Mutations in a minibinder modelled against a bacterial cytidine deaminase

The target was a bacterial cytidine deaminase, an enzyme that converts cytidine to uridine. The site addressed by the binder consisted mostly of loops, with contributions from helices, and mixed aromatic side chains with polar and charged groups.

Target sequence: MGTQPEIPSRWIDQAVQAALAARAQAYAPYSRFLVGAALLDENGQVAVGCNLENASYSLTLCAERGAVQQAWFTLQKPWRLLVVASEGGVTPCGACRQVLAEFAPRLPVLLVDSEQPDARVWTSVDQLLPARFELSRQASSPQSPSGDSSSNVTDGSIEP

Starting binder, 64 residues: SHLSEAAEEVVREALRSLMRNGLGFGPEELDYAVEAVREISREKGVSDEDMQQAINHVRRMYLQ

Structure prediction before any mutation:
Amino acid sequence: MGTQPEIPSRWIDQAVQAALAARAQAYAPYSRFLVGAALLDENGQVAVGCNLENASYSLTLCAERGAVQQAWFTLQKPWRLLVVASEGGVTPCGACRQVLAEFAPRLPVLLVDSEQPDARVWTSVDQLLPARFELSRQASSPQSPSGDSSSNVTDGSIEP
Amino acid sequence: SHLSEAAEEVVREALRSLMRNGLGFGPEELDYAVEAVREISREKGVSDEDMQQAINHVRRMYLQ
């Protein structure tokens, strides 16, 4: 169970209900696996998403990314909590973890089993993706060179 | 052409299996999806023809 900043319990409950309601709106004809997500901001406002599957399956939008996109336009930063609701309380997939880590690497995450909503599991983005993909952690990333003057002495590449 | 009812069920259960294991939707997940189809087909006793239809369908879904 991850450590949580102090968030009013009523806000947590609202976010859980929002994630469950969003899950009910999912479009998942291929898997029949419904996922809902809710992002909560510092003011108690919530943005939601649900999975939107596609026949070209790699184009499927996960619930978490839908919530992030709505939050971009509607919420205040920093975001305080992500709730993910699904049968079994399943964790976000690797791609969704990477997306979440881009914007909120230490965001608390609450996993809710839609069949047993009281069985809540706390975690966080950095617990789910402890070694996220970052440009500073990859060789020859654009973040390593400083204005075409790379200090990477190992391979000597200075290219932008 | 359309999937048989058995093949469609296998495809659905394979996709659910990947999602329950925290796997994604991208082409890098295709090998896992195919293996899930094979395992579920074996468990349900579906014909080799239905299994192959399910494999072909999953490949189309992930590679389109």

On the target, the site comprised loop residues Y30, S31, R32, F33, V35, N51, E53, A55, S56, T60, C62, E87 and V90 to C93, together with helical residues Y57, S58, G94 and R97. The starting binder laid its first helix along the target's Y30 to F33, while F25, in the following loop, and M61 and Y62, in the third helix, gathered around the target's Y57. All structures, and every gain, loss or unchanged result described here, were computed rather than measured. Each step mutated the incumbent, the best design up to that point, and was compared with it.

1. Y62W ranked about level with the starting design, which remained the incumbent. Tryptophan at this third-helix position lay against the target's Y57 as tyrosine had, so the larger ring found no new partner. Elsewhere, binder R20 left the target's F33, and binder F25 lost its backbone hydrogen bond to the target's S58.

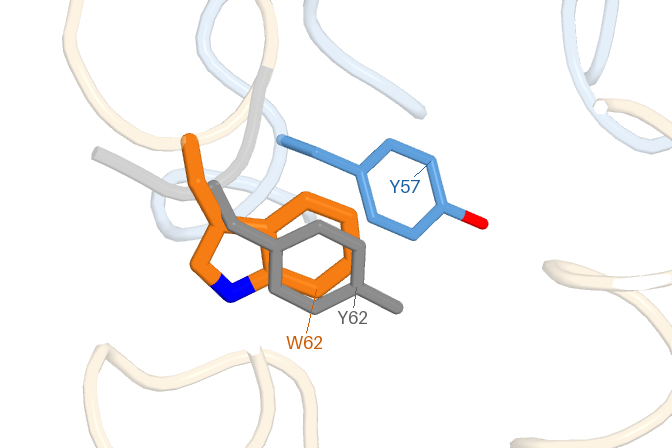
Y62W beside target Y57, with the old side chain gray, the new one orange and target residues blue, as in all close-ups. Dashes in these pictures mark polar contacts in a single prediction; the text follows the consensus of the predictions, so the two can differ.

2. With F25L and P27H, the modelled interface deteriorated sharply, and the pair was discarded. Binder F25 had rested on the target's Y57, T60 and C62 and bonded through its backbone to S58, which P27, in the second helix, only grazed. The variant could not be placed reliably on the target, and neither mutation could be blamed individually.

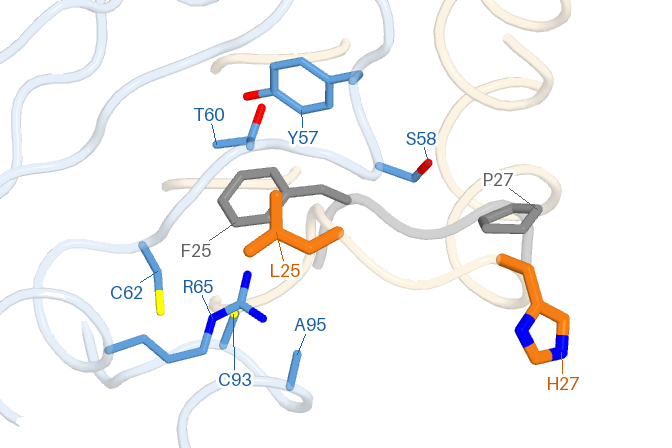
F25L and P27H, with target Y57, S58, T60, C62, R65, C93 and A95.

3. M61E ranked far worse and was dropped. The methionine had packed against the target's Y30 and Y57 and formed a backbone hydrogen bond with Y57. With glutamate, no dependable binding arrangement emerged. A carboxylate is costly to withdraw from water and was probably a poor substitute for a greasy side chain among these rings.

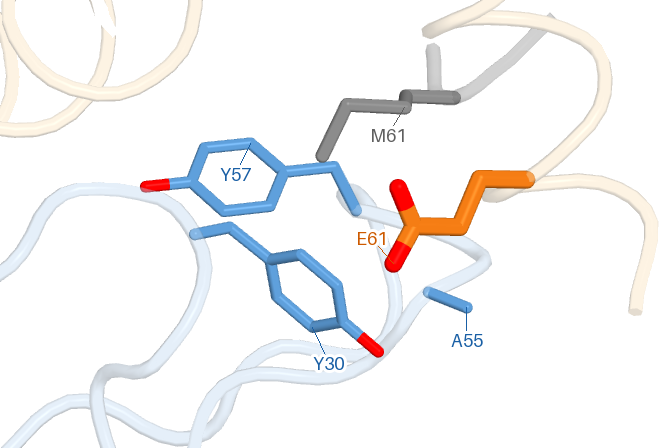
M61E laid onto the earlier design's pose, with target Y30, A55 and Y57.

4. F25H left the ranking essentially unchanged, and the incumbent stood. Histidine kept the contacts with the target's Y57 and T60 and the backbone bond to S58, but did not reach C62. Binder R16 also stopped packing on the target's S31. A smaller, more polar ring appeared adequate in this loop.

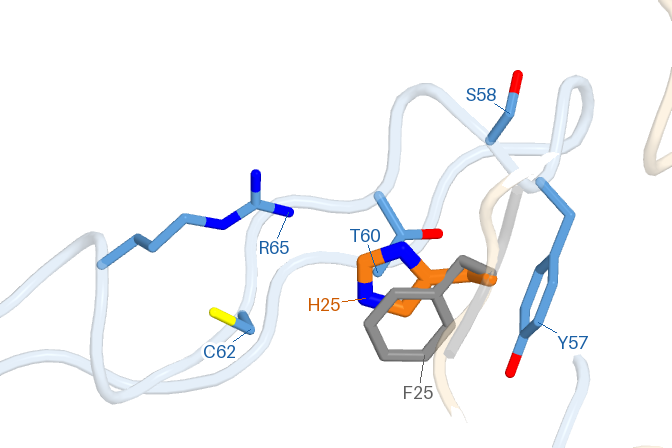
F25H, with target Y57, S58, T60, C62 and R65.

5. Y62F ranked better and became the incumbent. Phenylalanine lay against the target's Y57 just as tyrosine had, indicating that this contact did not need the hydroxyl. The new interaction was elsewhere, a backbone hydrogen bond between binder G22 and the target's G94. A small adjustment in seating may have helped, since the local contacts did not explain the gain.

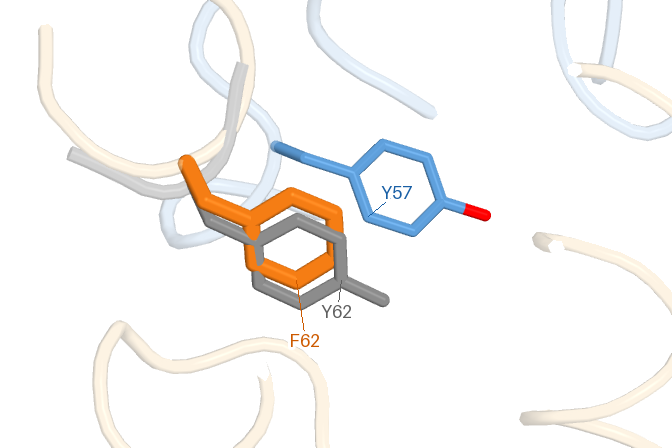
Y62F beside target Y57.

6. M61L caused a large deterioration of the modelled interface and was not kept. Leucine retained the backbone bond to the target's Y57 and the packing on Y30, but packed against A55 in place of Y57. Hydrophobicity alone was evidently insufficient, and the longer, unbranched methionine may have been better shaped to meet both tyrosines.

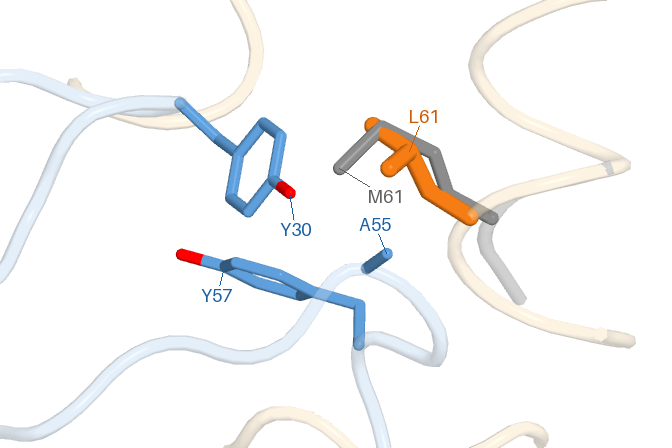
M61L, with target Y30, A55 and Y57.

7. L23W ranked worse, so leucine stayed. Both side chains at this loop position only brushed the target's C93, and the added bulk gained nothing. Binder R16 lost a hydrogen bond that it made in the incumbent to the backbone of the target's S31, suggesting an indirect disturbance of the first helix.

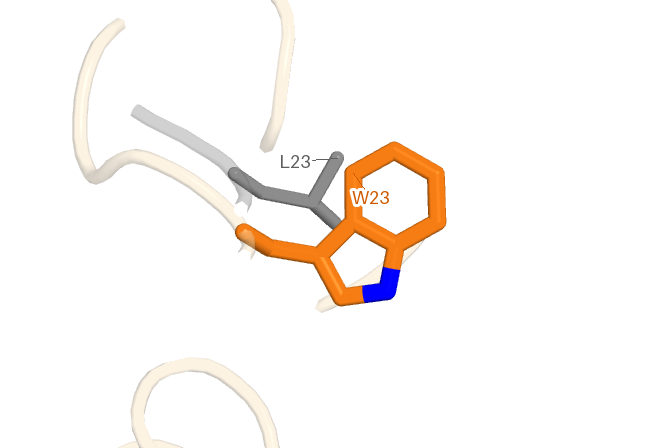
L23W, with no target residue near enough to be drawn.

8. G22S and A33V together improved the modelled interface, and both were carried forward. In the binder's loop, glycine's backbone bond to the target's G94 gave way to hydrogen bonding between serine and the target's T91, including its backbone. Binder position 33, in the second helix, had no persistent target contact with either side chain, so valine could have acted only indirectly, perhaps through the binder's own packing. The share due to each mutation was not resolved.

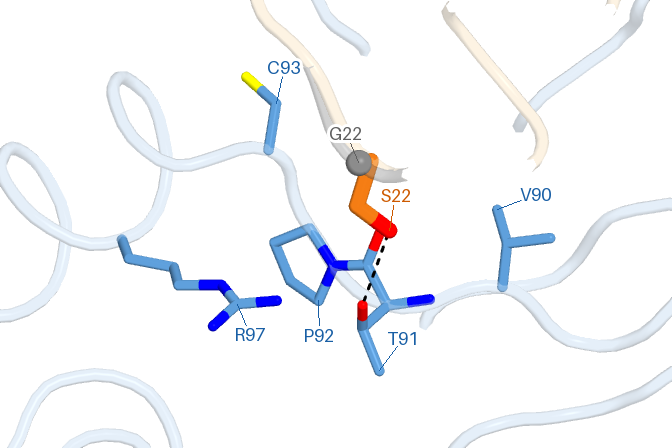
G22S, with target V90, T91, P92, C93 and R97.

9. The combination of L15I and L23I ranked worse and was rejected. In the first helix, L15 had spanned the target's Y30, S31 and Y57, whereas isoleucine missed Y30. I23 remained marginal, skimming the target's C93 and G94. Binder F25 and P27 gained packing on the target's C62 and S58, respectively, without rescuing the design. The lost Y30 contact was a plausible cause, although L15I was not tested alone.

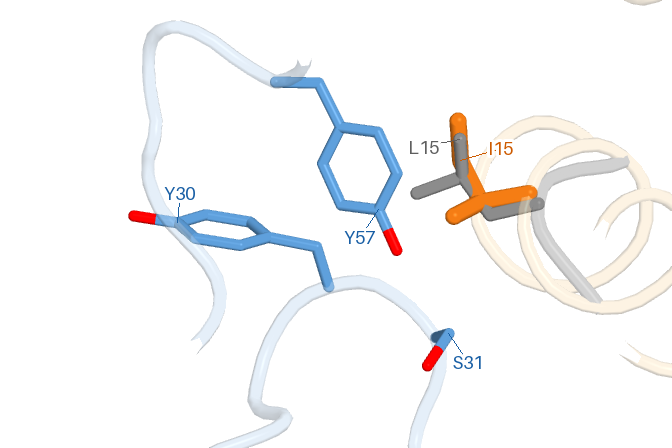
L15I, with target Y30, S31 and Y57.

10. S22G with S41A made no appreciable difference, and the incumbent kept both serines. Glycine at binder position 22 gave up the hydrogen bonding to the target's T91 and recovered the backbone bond to G94. Position 41, in the second helix, had no lasting target contact before or after. The loop therefore seemed to have comparable ways of attaching, which cautioned against crediting serine alone for step 8.

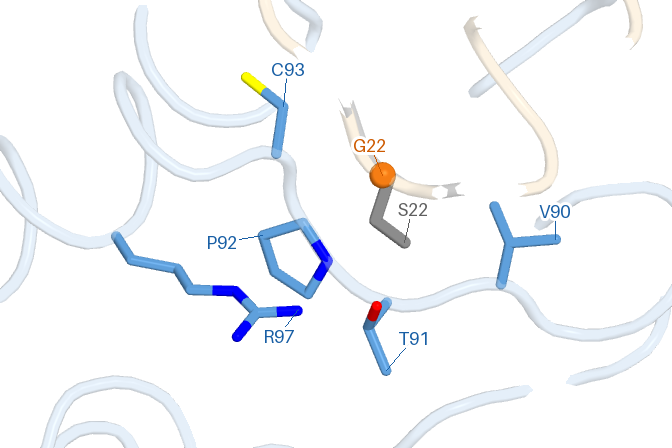
S22G, with target V90, T91, P92, C93 and R97.

11. After F25E, the design ranked far worse, and phenylalanine was retained. Glutamate preserved the packing on the target's Y57 and T60 and the backbone bond to S58. However, binder R16 lost its packing and hydrogen bond with the target's S31, while binder R20 gained contacts with the target's F33 and the backbone of E87. As histidine had been tolerated, the negative charge was a likelier problem than polarity itself.

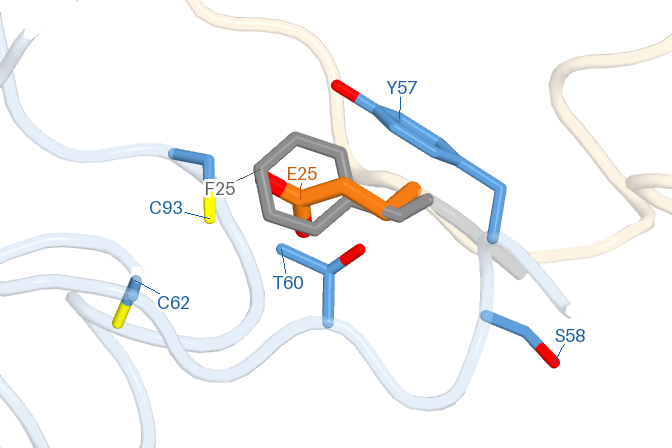
F25E, with target Y57, S58, T60, C62 and C93.

12. The modelled interface deteriorated greatly with L15G and F25Y, and neither was kept. Tyrosine reproduced phenylalanine's contacts with the target's Y57, T60 and S58. Glycine, in contrast, lost the target's Y30 and scarcely met S31 or Y57. Binder R16 again came away from the target's S31, while R20 settled against the target's F33. Removing a packing side chain and introducing a helix-weakening glycine was the more apparent liability, though the mutations were not separated.

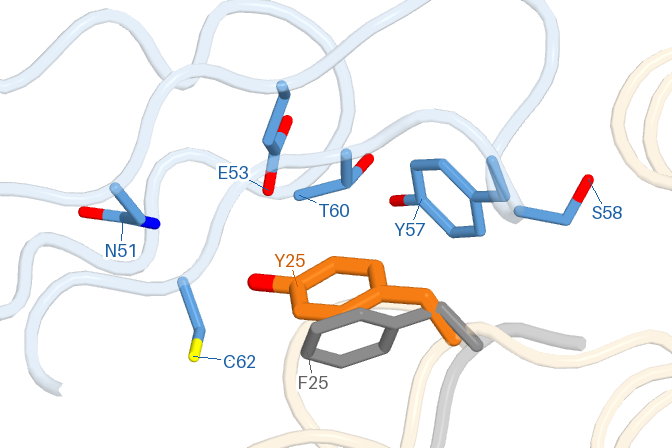
F25Y, with target N51, E53, Y57, S58, T60 and C62.

13. R20Y paired with M61G ranked worse, leaving the incumbent in place. In the first helix, R20 had made only glancing contact with the target's F33 and V90, whereas tyrosine packed on both and hydrogen-bonded to E87. Glycine at binder position 61 kept the backbone bond to the target's Y57 but had no side chain to pack on Y30 or Y57. That loss may have outweighed any benefit from tyrosine.

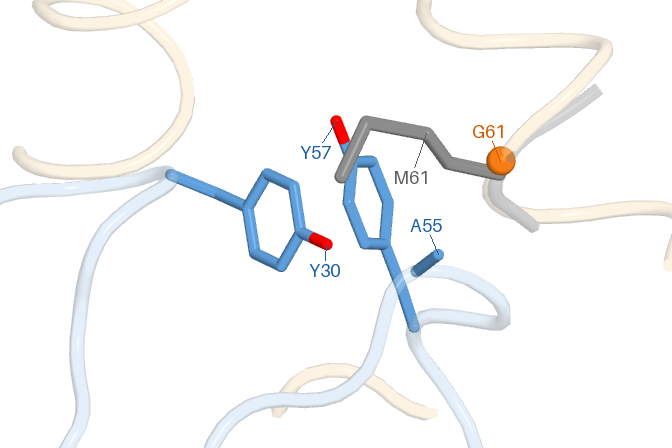
M61G, with target Y30, A55 and Y57.

14. M19Y improved the modelled interface and gave a new incumbent. Methionine, in the first helix, had packed only on the target's F33. Tyrosine extended that packing to S31 and V35 and formed hydrogen bonds with the target's N51 and E53. A rigid ring tipped with a hydroxyl appeared well suited to a pocket offering both nonpolar surface and polar partners. The gain came despite the loss of binder Q64's backbone hydrogen bond to the target's S56.

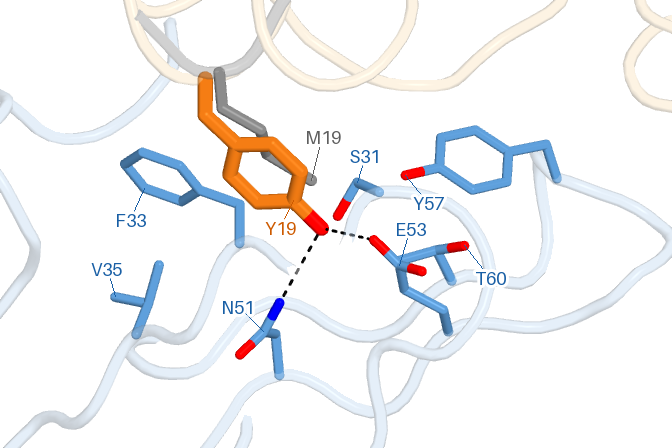
M19Y, with target S31, F33, V35, N51, E53, Y57 and T60.

15. F25K ranked about the same and was not adopted. Lysine lost the target's T60 but still lay along Y57, presumably through its aliphatic stem, and kept the backbone bond to S58. An aromatic ring was thus dispensable here. The contrast with glutamate suggested that the sign of the charge mattered, although the two were tested in different incumbents.

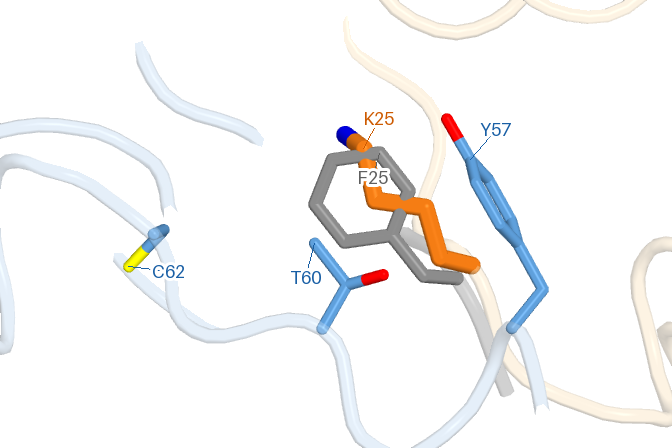
F25K, with target Y57, T60 and C62.

16. M61E, now made in the incumbent carrying Y19, ranked worse and was again discarded. This time the binder could be placed, and glutamate kept the packing and backbone bond with the target's Y57 but lost Y30. Binder H57 gained packing and a hydrogen bond with the target's Y57, while binder L18 lost its contact with that ring. As with leucine and glycine, the replacement failed to pack on both target tyrosines.

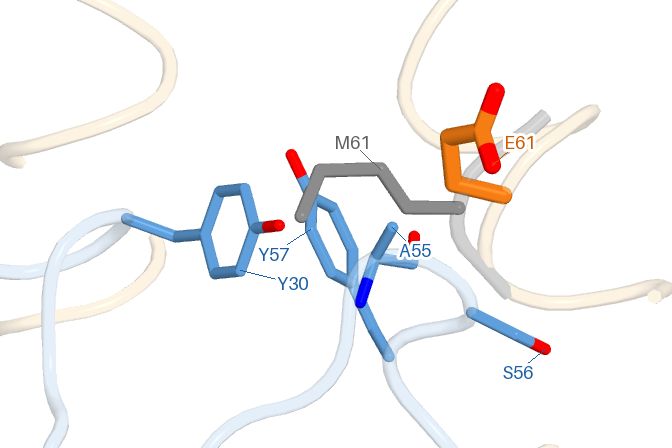
M61E, with target Y30, A55, S56 and Y57.

17. L15V with R16K ranked far worse, and the incumbent was unchanged. The shorter valine retained only the target's S31, losing Y30 and Y57. Lysine kept the packing on the target's F33 and the salt bridge to E87 and added V90, but lost the S31 packing and arginine's hydrogen bonds to the backbone of S31 and R32. The binder shifted: its R12 moved from the target's S31 to F33 and E87, its E8 paired with the target's R32, and its L18 left the target's Y57. The new salt bridges apparently could not replace the original fit, and either mutation may have driven the shift.

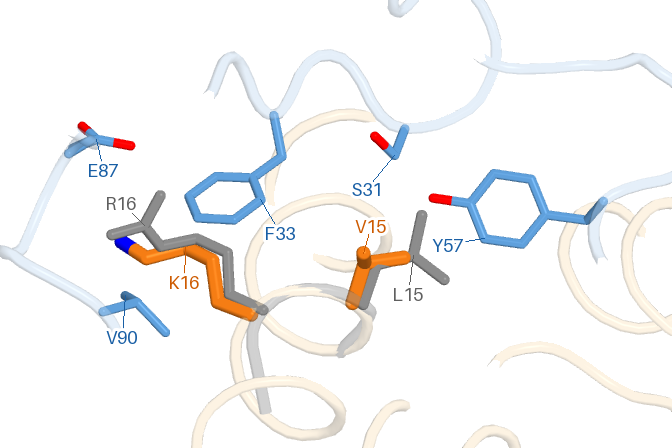
R16K and L15V, with the old binder laid onto the new pose beside target S31, F33, Y57, E87 and V90.

18. With L18A and F25L, the modelled interface deteriorated, and the pair was not retained. Alanine in the first helix lacked the reach to maintain L18's packing on the target's Y57. Leucine at binder position 25 still met the target's Y57 and T60 but lost the backbone bond to S58, which every single mutation at that position had preserved. Binder Q64 regained its backbone bond to the target's S56. Either loss could have accounted for the decline.

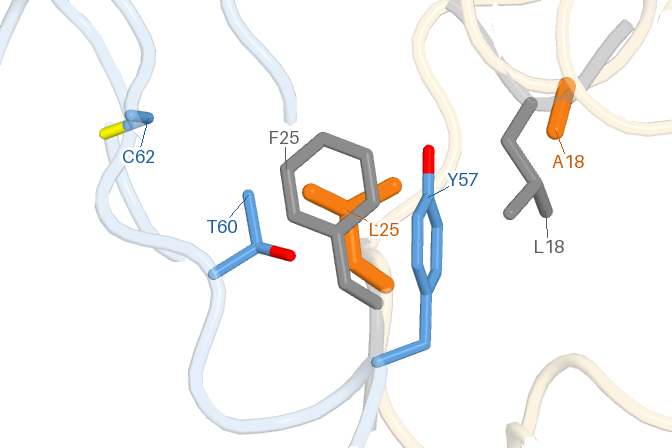
F25L and L18A, with target Y57, T60 and C62.

The best design overall was the incumbent from step 14, carrying M19Y, G22S, A33V and Y62F. It ranked far better than the start, and its interface was predicted with confidence.

Final binder: SHLSEAAEEVVREALRSLYRNSLGFGPEELDYVVEAVREISREKGVSDEDMQQAINHVRRMFLQ

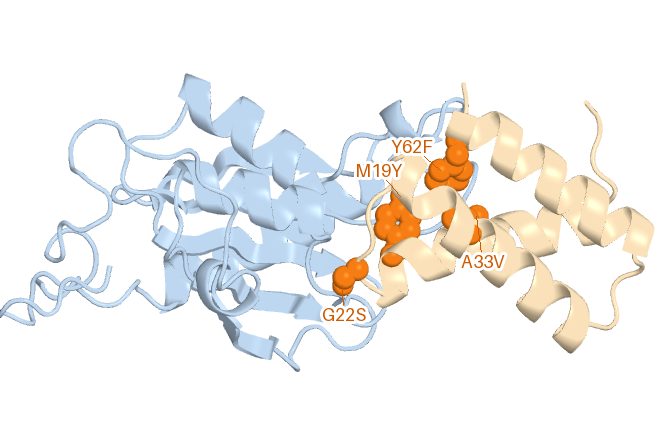
The final complex, with the target pale blue, the binder pale orange and the side chains that differ from the start shown as orange spheres.

The predictions favored a binder that surrounded the target's Y57 with nonpolar side chains, here L15, L18, F25, M61 and F62, with L15 and M61 also reaching the target's Y30. Methionine was preferred at binder position 61, where leucine and glutamate each ranked worse on their own. Every variant that replaced L15 also ranked worse, although each carried a second mutation. At position 62, phenylalanine was favored over tyrosine, and tryptophan offered no advantage.

Along the first helix, the predictions favored tyrosine at binder position 19, packing on the target's S31, F33 and V35 while hydrogen-bonding to N51 and E53. They also supported keeping R16, which linked the backbone of the target's S31 and R32 with E87, though its role was never isolated. The binder's loop was more permissive. Position 22 accepted serine or glycine, and position 25 accepted phenylalanine, histidine or lysine, each retaining the backbone bond to the target's S58. The changes to avoid, by these predictions, were glutamate at binder positions 25 and 61, tryptophan at 23, and substitutions that gave up packing on the target's Y30 or Y57.